Designing a nanobody against an expansin-like EG45 domain

How does a binder grip a surface that offers so few side chains to hold? The target, an expansin-like EG45 domain-containing protein from leotiomyceta, presents loops rich in glycine and alanine, bordered by nonpolar residues and a lysine. A nanobody must find partners for exposed backbone, cover the nonpolar surface and accommodate a positive charge. All structures and outcomes here come from a predictive model, and no binding has been measured.

Target sequence: MLTILPFTAFLGLAAAQTYKASFTKYGAGDSFGSPNCNTKTAACGFYTQPGYSAAVSQNLFGVGPGAGAGPACGTCWKVTANTDSSGNRLSNAGNSIVVQVNNLCPAQGNPLCSQNGLSGTNQYGTNVNFDLCSDSGAAGALFGNSGVGLAVGTATKVSCS

Starting nanobody: QVQLVESGGGLVQAGGSLRLSCAASGSISSDDTMGWYRQAPGKQRELVAAIYPNGILYYADSVKGRFTLSRDNAKNTVYLQMNSLKPEDTAVYYCNVFTVENYWGQGTQVTVSS

A model of the two together, with the target as the first chain:
């Protein structure tokens, strides 16, 4: 009896993959002079959403500055914060939100976002960085009262709906 | 893994048309992106057209009204119909699929002669 094994379909389904992720924040009033990030002027360029948004490291975004919207634009990610930058468990470890990708964290000049591919890591050992848009509420929702400016945890692609 | 098979490039006279195809292995869901980027010599890669999650269509300003992106879900294939081609459209065109990571085609050359 020839059994058709769907094992390649199970192995080829990347939708369950979870990346190790670092989380930072940006937006109006930050120390870098960032503009309000809750607008359509972000690298994805197509609109401001009511909801949480983030810029993602260039290895995930898929293109560099000046190439327009990247392949990851519009995708949604359940992001979970677990530890601070030193590996200590956060007071709200396991806190999760869903963010939509709308912007690029460029690799040049930014070690958090310069990973070599999705198997490479930054200095915190994470495959990707999500720079949370404070103006969307994402940074406040994820970090809460933890008092950190950088967290480490996970990111998993989810349905936007 | 997703495998991408591109076809339809070539040499065409200005004002002509080409249709690019990109067939993807495996299922592509409404939460995934499919599209086309292009890169001319000495220039950075740029987005041409994409279907983003939940069916959001995007066209670069330079191709609006001339290029049409379409998808055949039964064949898991995306098409780029390129009409009224100009010499400025000369580039290598890359199919892209994003699931949880990026997949790029190997590229197909489009050359538009004056």
């Amino acid at each position: 009896m020839l059994t058709i094994l769907p094992f390649t379909a199970f192995l080829g389904l990347a939708a369950a993959q979870t990346y190790k992720a670092s989380f930072t924040k940006y937006g109006a009033g930050d120390s870098f002079g960032s503009p309000n990030c809750n607008t359509k002027t972000a690298a994805c360029g197509f609109y401001t959403q009511p909801g949480y948004s983030a810029a993602v490291s260039q290895n995930l975004f898929g293109v560099g500055p000046g190439a327009g919207a990247g392949p990851a634009c519009g995708t949604c990610w359940k992001v979970t914060a677990n530890t601070d930058s030193s590996g200590n468990r956060l007071s709200n470890a396991g806190n999760s939100i869903v963010v939509q990708v709308n912007n690029l964290c460029p690799a040049q000049g930014n070690p958090l976002c310069s990973q070599n591919g999705l198997s490479g890591t930054n200095q915190y050992g994470t495959n990707v960085n999500f720079d949370l848009c404070s103006d969307s509420g994402a940074a406040g929702a994820l970090f809460g009262n933890s008092g950190v400016g950088l967290a480490v945890g996970t990111a998993t692609k989810v349905s936007c709906s | 893994q997703v495998q991408l098979v591109e076809s339809g490039g070539g040499l065409v006279q200005a004002g002509g048309s080409l249709r690019l195809s990109c067939a993807a292995s495996g299922s592509i869901s409404s939460d995934d992106t499919m599209g086309w980027y292009r890169q001319a010599p000495g220039k950075q890669r740029e987005l041409v057209a994409a279907i983003y999650p939940n069916g959001i269509l995007y066209y670069a300003d330079s191709v609006k009204g001339r290029f049409t992106l379409s998808r055949d879900n039964a064949k898991n294939t995306v098409y780029l119909q390129m009409n009224s081609l100009k010499p400025e459209d000369t580039a290598v065109y890359y199919c892209n699929v994003f699931t949880v990571e990026n997949y790029w085609g190997q590229g197909t050359q489009v050359t538009v002669s004056s």

Residues are numbered sequentially along each chain, without an antibody numbering scheme. At the outset, the nanobody's framework and CDR2 lie along the target loop around Ala69 and Pro71, while CDR1 and CDR3 meet the target's Lys157. Every edit is to the nanobody. Each design is built from and compared with the baseline, the best design up to that point.

1. What happens with arginine in place of Tyr58 in CDR2? Result: predicted affinity rises sharply. The tyrosine has no lasting contact with the target, whereas the arginine hydrogen bonds to the backbone of target Gly45 and rests against Phe46. Nearby, binder Gln44 and Glu46 gain contact with target Ala67. A long, flexible hydrogen-bond donor plausibly suits this exposed backbone. Arg58 joins the baseline.

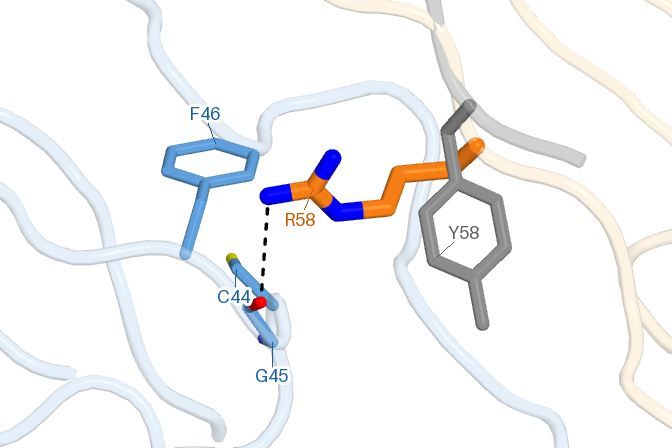
Arginine in place of Tyr58 near target Cys44, Gly45 and Phe46, with the old side chain gray, the new one orange and target residues blue. These views use one predicted model apiece and draw its polar contacts as dashes; the discussion ignores those that don't recur across predictions.

2. How does the design fare with tryptophan in place of Asp32 in CDR1 and glutamate in place of Val100 in CDR3? Result: it comes out far behind in the prediction. Asp32's salt bridge to target Lys157 disappears, and the tryptophan finds no stable partner. Val100 touches target Gln17 and Lys157 and makes a backbone hydrogen bond to Tyr19, but the glutamate only grazes this region. Either edit could be responsible, and neither is kept.

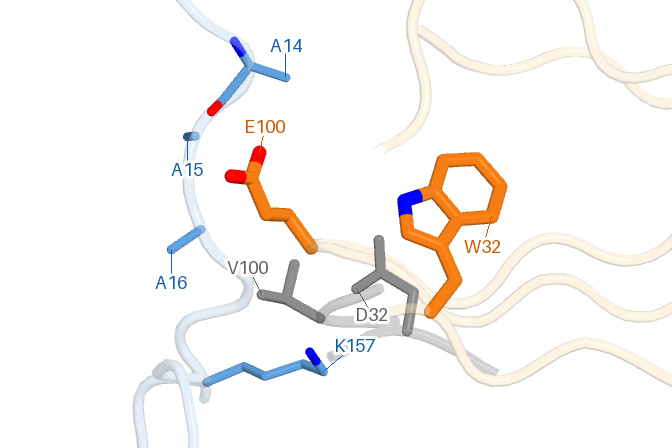
Tryptophan in place of Asp32 and glutamate in place of Val100 near target Ala15, Ala16 and Lys157, with the old binder laid onto the new pose.

3. What follows from aspartate in place of Tyr52 in CDR2 and glutamate in place of Phe98 in CDR3? Result: predicted affinity falls steeply, and the model cannot place the nanobody reliably. In the baseline, Tyr52 lies against target Ala69 and Cys73, while Phe98 nestles among Leu60, Pro71, Ala72, Thr75, Trp77 and Lys157. Burying carboxylates on such largely nonpolar surfaces is probably costly, though the two edits cannot be separated.

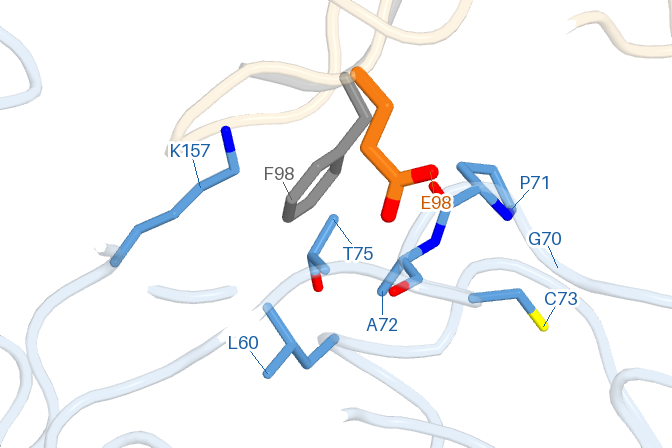
Glutamate in place of Phe98 near target Leu60, Pro71, Ala72 and Thr75, with the variant laid onto the earlier pose.

4. What about threonine in place of Val100 and glutamine in place of Glu101, both in CDR3? Result: the pair is expected to enhance affinity. Threonine keeps valine's contacts with target Gln17 and Lys157 and its backbone hydrogen bond to Tyr19. Glutamine, like glutamate, only skims target Tyr19 and Leu118. One edit adds a hydroxyl and the other removes a charge, but the unchanged contacts do not explain the gain. Both enter the baseline.

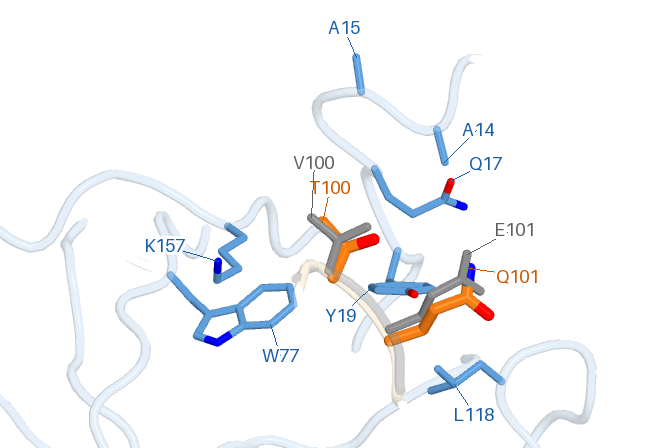
Threonine in place of Val100 and glutamine in place of Glu101 near target Gln17, Tyr19, Leu118 and Lys157.

5. What is the effect of glutamate in place of Asp32? Result: predicted affinity is lower. The charge is the same, yet the salt bridge to target Lys157 fades to a glancing contact. Neighboring binder Asp31 also loses its backbone hydrogen bond to Lys157 and contacts with target Ser159 and Cys160. The extra methylene seems to misalign this part of CDR1, so Asp32 stays.

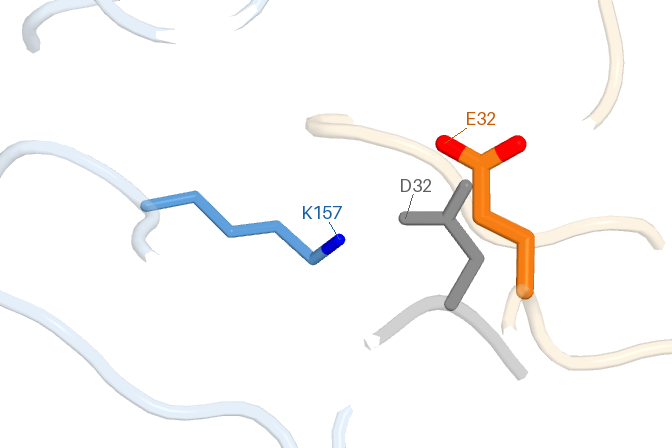
Glutamate in place of Asp32 beside target Lys157.

6. How does tyrosine in place of Phe98 compare? Result: it is expected to reduce affinity greatly. The tyrosine gains a hydrogen bond to target Gln17 but leaves Leu60 and Trp77. In CDR1, the Asp32 salt bridge and Thr33's hydrogen bond to target Pro71 are lost as well. The hydroxyl probably prevents the ring from settling into its nonpolar pocket, and the edit is dropped.

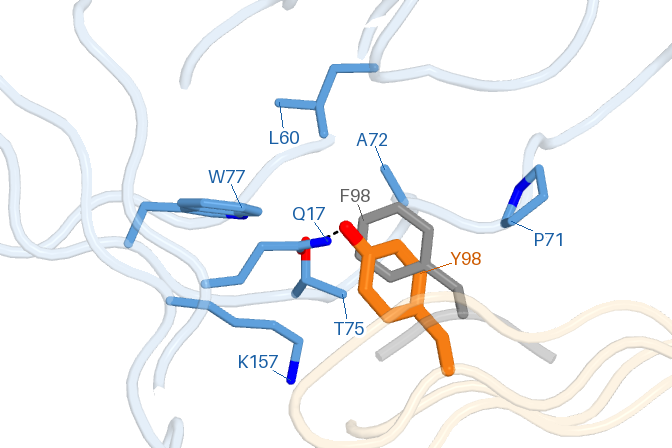
Tyrosine in place of Phe98 among target Gln17, Leu60, Pro71 and Trp77.

7. What does asparagine in place of Thr100 do? Result: predicted affinity is essentially unchanged. Asparagine touches target Gln17 and Lys157 and preserves the backbone hydrogen bond to Tyr19, just as threonine does. Either small, neutral polar side chain apparently serves here. The baseline retains threonine.

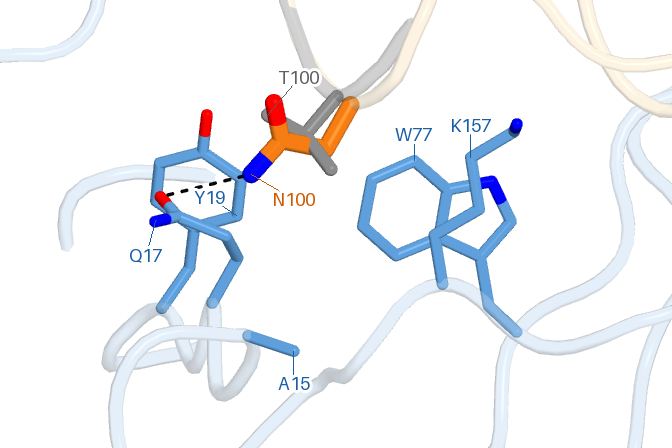
Asparagine in place of Thr100 near target Gln17, Tyr19 and Lys157.

8. What comes of glutamate in place of Phe98 together with histidine in place of Thr100? Result: the design falls far behind in the prediction, with no dependable binding arrangement. Neither Phe98's pocket contacts nor Thr100's bond to target Tyr19 can be traced in the variant. Glutamate at 98 is shared with design 3, which makes a buried charge the likely suspect, but histidine is never tested alone.

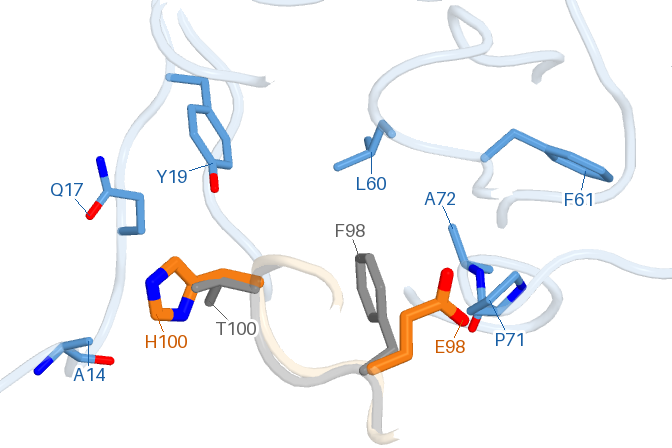
Glutamate in place of Phe98 and histidine in place of Thr100 near target Tyr19, Leu60 and Pro71, with the variant laid onto the earlier pose.

9. What happens with aspartate in place of Thr33 in CDR1 and lysine in place of Asn54 in CDR2? Result: predicted affinity is much lower. Thr33 touches target Pro71 and hydrogen bonds to its backbone, while Asn54 just brushes Cys160. Neither replacement holds a contact, and the nanobody shifts position. A charged aspartate cannot donate a hydrogen bond as threonine's hydroxyl can, which may matter, although the lysine could also contribute. Both are discarded.

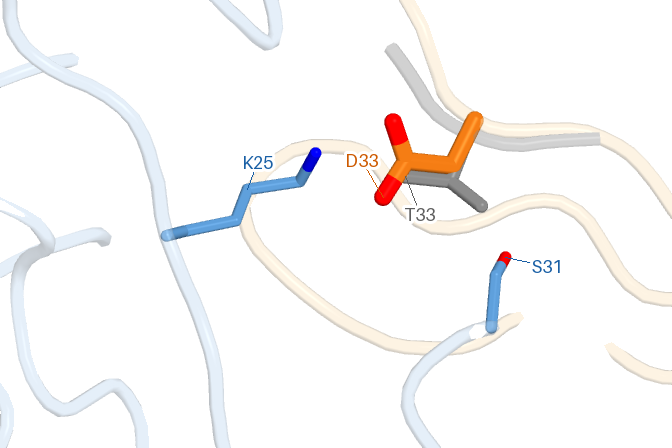
Aspartate in place of Thr33 with target Lys25 and Ser31, the old binder laid onto the new pose.

10. How does methionine in place of Phe98 fare? Result: predicted affinity falls. Methionine still reaches target Pro71 and Trp77 but gives up Leu60, Ala72, Thr75 and Lys157. Hydrogen bonds from binder Thr99 to target Lys157 and from binder Asn102 to target Leu60 also vanish. Being nonpolar appears insufficient, as a flexible chain covers less of the pocket than the flat ring. Phe98 remains.

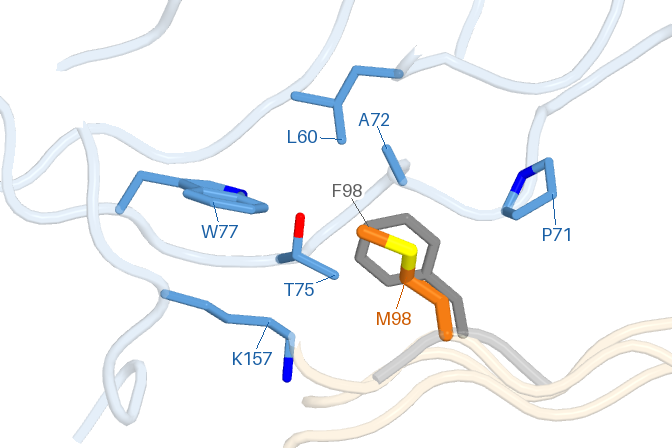
Methionine in place of Phe98 among target Leu60, Pro71, Thr75 and Trp77.

11. What about tryptophan in place of Thr99 in CDR3? Result: this design comes out behind in the prediction. The backbone hydrogen bond to target Lys157 survives, and the indole adds contact with Leu13. However, binder Thr100 loses touch with Lys157, and Asn102 loses its bond to target Leu60. The added bulk may disturb the rest of CDR3, and it is not carried forward.

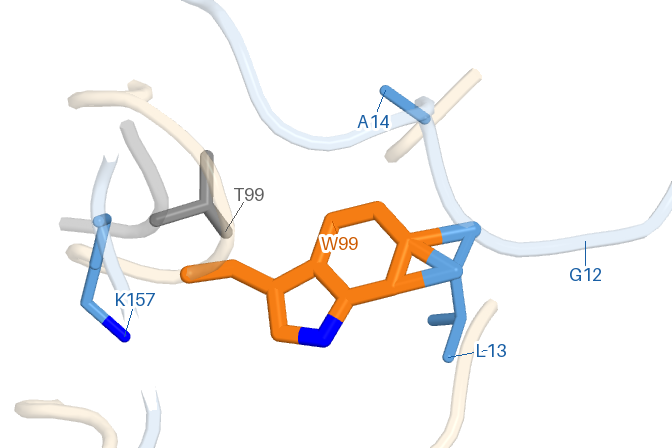
Tryptophan in place of Thr99 near target Leu13 and Lys157.

12. What follows from glycine in place of Asn102 in CDR3? Result: the edit is expected to reduce affinity. Asparagine hydrogen bonds to the backbone of target Leu60 and leans on Pro71, and glycine does neither. Removing the side chain probably costs both a polar anchor and some loop rigidity. Asn102 is retained.

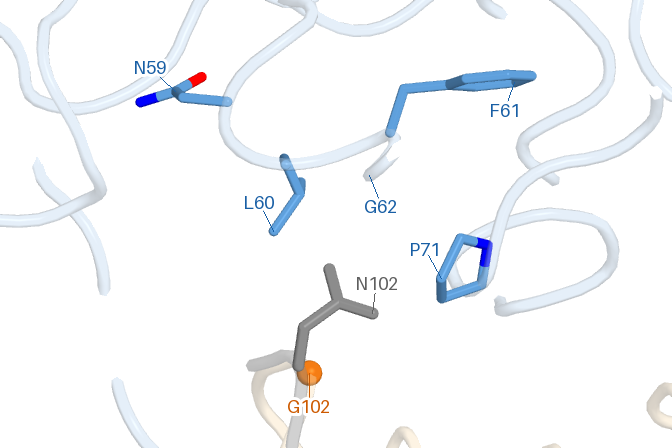
Glycine in place of Asn102 near target Asn59, Leu60 and Pro71.

13. What is the effect of glutamate in place of Thr99 and tryptophan in place of Gln101? Result: predicted affinity is lower. Glutamate keeps the backbone hydrogen bond to target Lys157 without forming a salt bridge. Tryptophan trades glutamine's faint contacts for one with target Gln17. Meanwhile, binder Thr100 loses its bond to target Tyr19, and Phe98 slips off target Thr75. One or both larger side chains may displace CDR3, and the baseline stands.

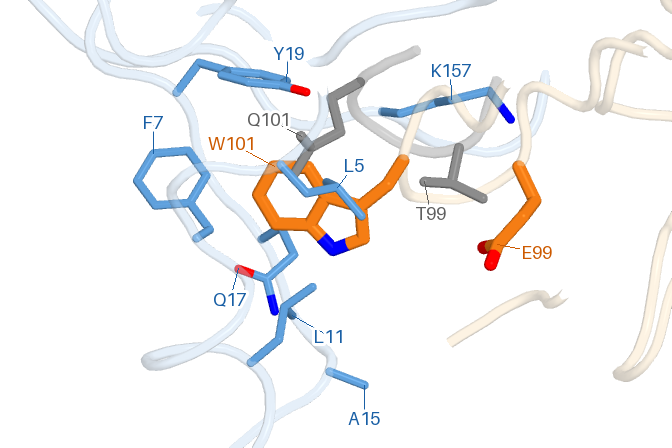
Glutamate in place of Thr99 and tryptophan in place of Gln101 near target Gln17, Tyr19 and Lys157.

14. How does tryptophan in place of Phe98 compare? Result: predicted affinity falls a long way. The indole keeps most of the pocket contacts, missing only target Thr75, but binder Asp31 loses its hydrogen bonds to target Lys157 and Cys160. These changes only partly explain so large a drop. Taken with tyrosine and methionine, the result suggests a pocket closely matched to phenylalanine, which stays.

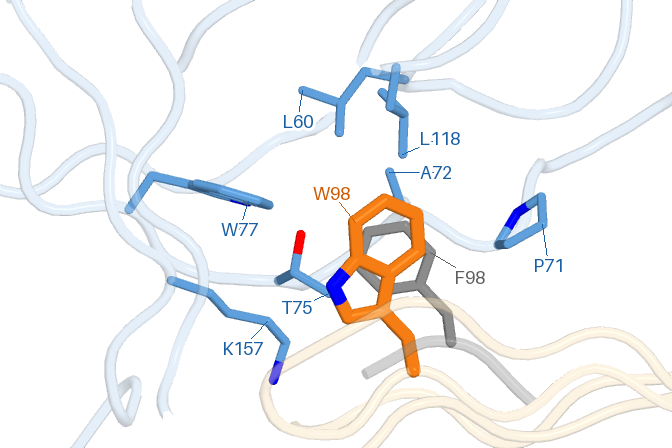
Tryptophan in place of Phe98 among target Leu60, Pro71, Thr75 and Trp77.

15. What comes of isoleucine in place of Asp32 and aspartate in place of Thr100? Result: the pair is expected to reduce affinity substantially. Aspartate preserves threonine's contacts and adds a hydrogen bond to the backbone of target Gln17. Isoleucine, however, cannot replace the salt bridge to Lys157, and binder Asp31 lets go of target Ser159 and Cys160. This points toward position 32, in line with design 5, without isolating it. Neither edit is adopted.

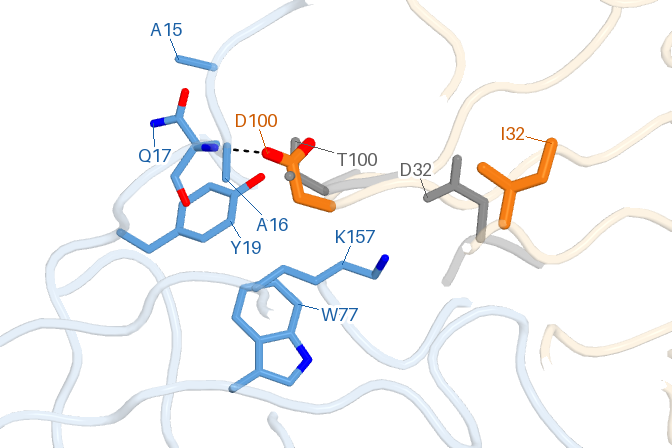
Isoleucine in place of Asp32 and aspartate in place of Thr100 near target Gln17, Tyr19 and Lys157.

16. What does phenylalanine in place of Tyr52 do? Result: it comes out ahead in the prediction. The tyrosine's hydrogen bond to the backbone of target Ala69 goes, but the ring keeps Ala69 and Cys73 and now also meets Phe46 and Pro71. Without the hydroxyl, it can presumably sit more snugly on this nonpolar patch. Phe52 becomes part of the baseline.

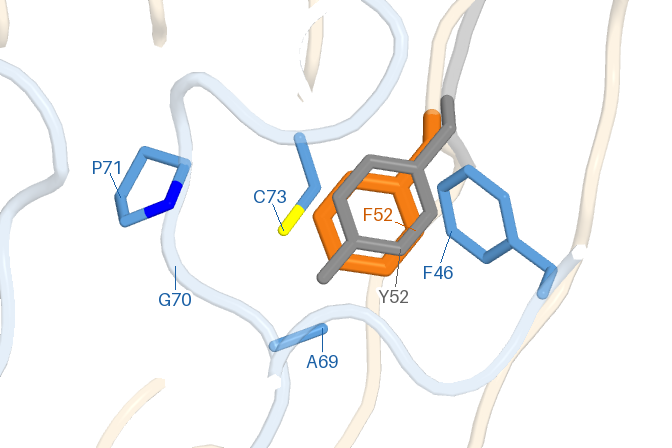
Phenylalanine in place of Tyr52 against target Phe46, Ala69, Pro71 and Cys73.

17. What happens with alanine in place of Phe52? Result: predicted affinity is far lower. The ring spans target Phe46, Ala69, Pro71 and Cys73, whereas the methyl group scarcely reaches Cys73 and Gly74. Both side chains are nonpolar, so the loss most likely reflects the surface left uncovered. Phe52 is kept.

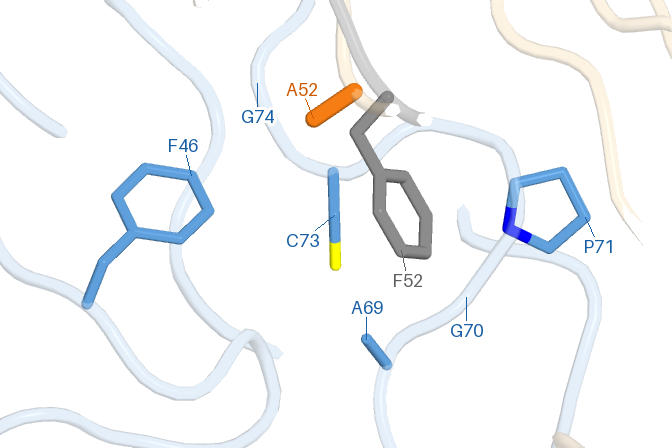
Alanine in place of Phe52 near target Phe46, Pro71, Cys73 and Gly74.

The best design overall is design 16, which carries Phe52, Arg58, Thr100 and Gln101. Its predicted affinity is much higher than that of the starting nanobody, and the model is confident in its interface. Here Arg58 still rests on target Phe46, although its earlier hydrogen bond to Gly45 is not retained.

Final nanobody: QVQLVESGGGLVQAGGSLRLSCAASGSISSDDTMGWYRQAPGKQRELVAAIFPNGILRYADSVKGRFTLSRDNAKNTVYLQMNSLKPEDTAVYYCNVFTTQNYWGQGTQVTVSS

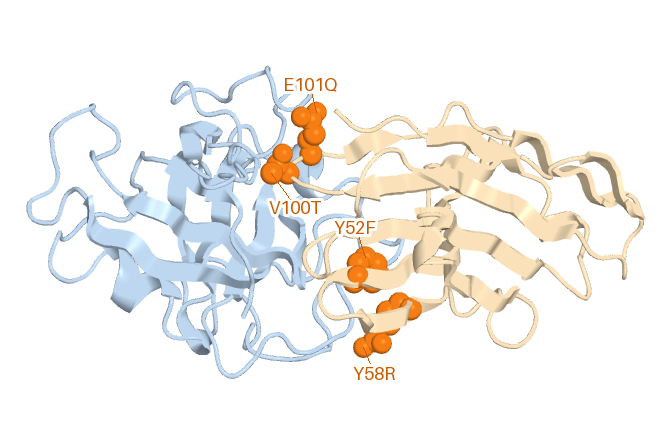
The whole final complex, with the target pale blue, the binder pale orange and side chains that differ from the start as orange spheres.

For this target, the predictions favor two phenylalanines around its Pro71: binder Phe98 in the pocket lined by Leu60 and Trp77, and binder Phe52 on the patch formed by Phe46, Ala69 and Cys73. Both positions do worse with a hydroxyl on the ring or a smaller side chain, and position 98 also disfavors tryptophan. Designs with an acid at either fare poorly, though only in combination with another edit.

Around these rings, the predictions favor well-placed polar groups on the binder: the short Asp32 for target Lys157, Arg58 beside target Phe46, and Thr33 and Asn102 for the backbone of target Pro71 and Leu60. Binder Asp31, Thr99 and Thr100 bond through their backbones to target Lys157 and Tyr19, while framework Tyr37, Gln44 and Leu47 hold the glycine-rich loop. Threonine or asparagine suits position 100, alongside glutamine at 101. The predictions argue against lengthening Asp32, adding bulk at 99, stripping the side chain from 102, or gaining a new contact at the expense of those that CDR1 and CDR3 already make.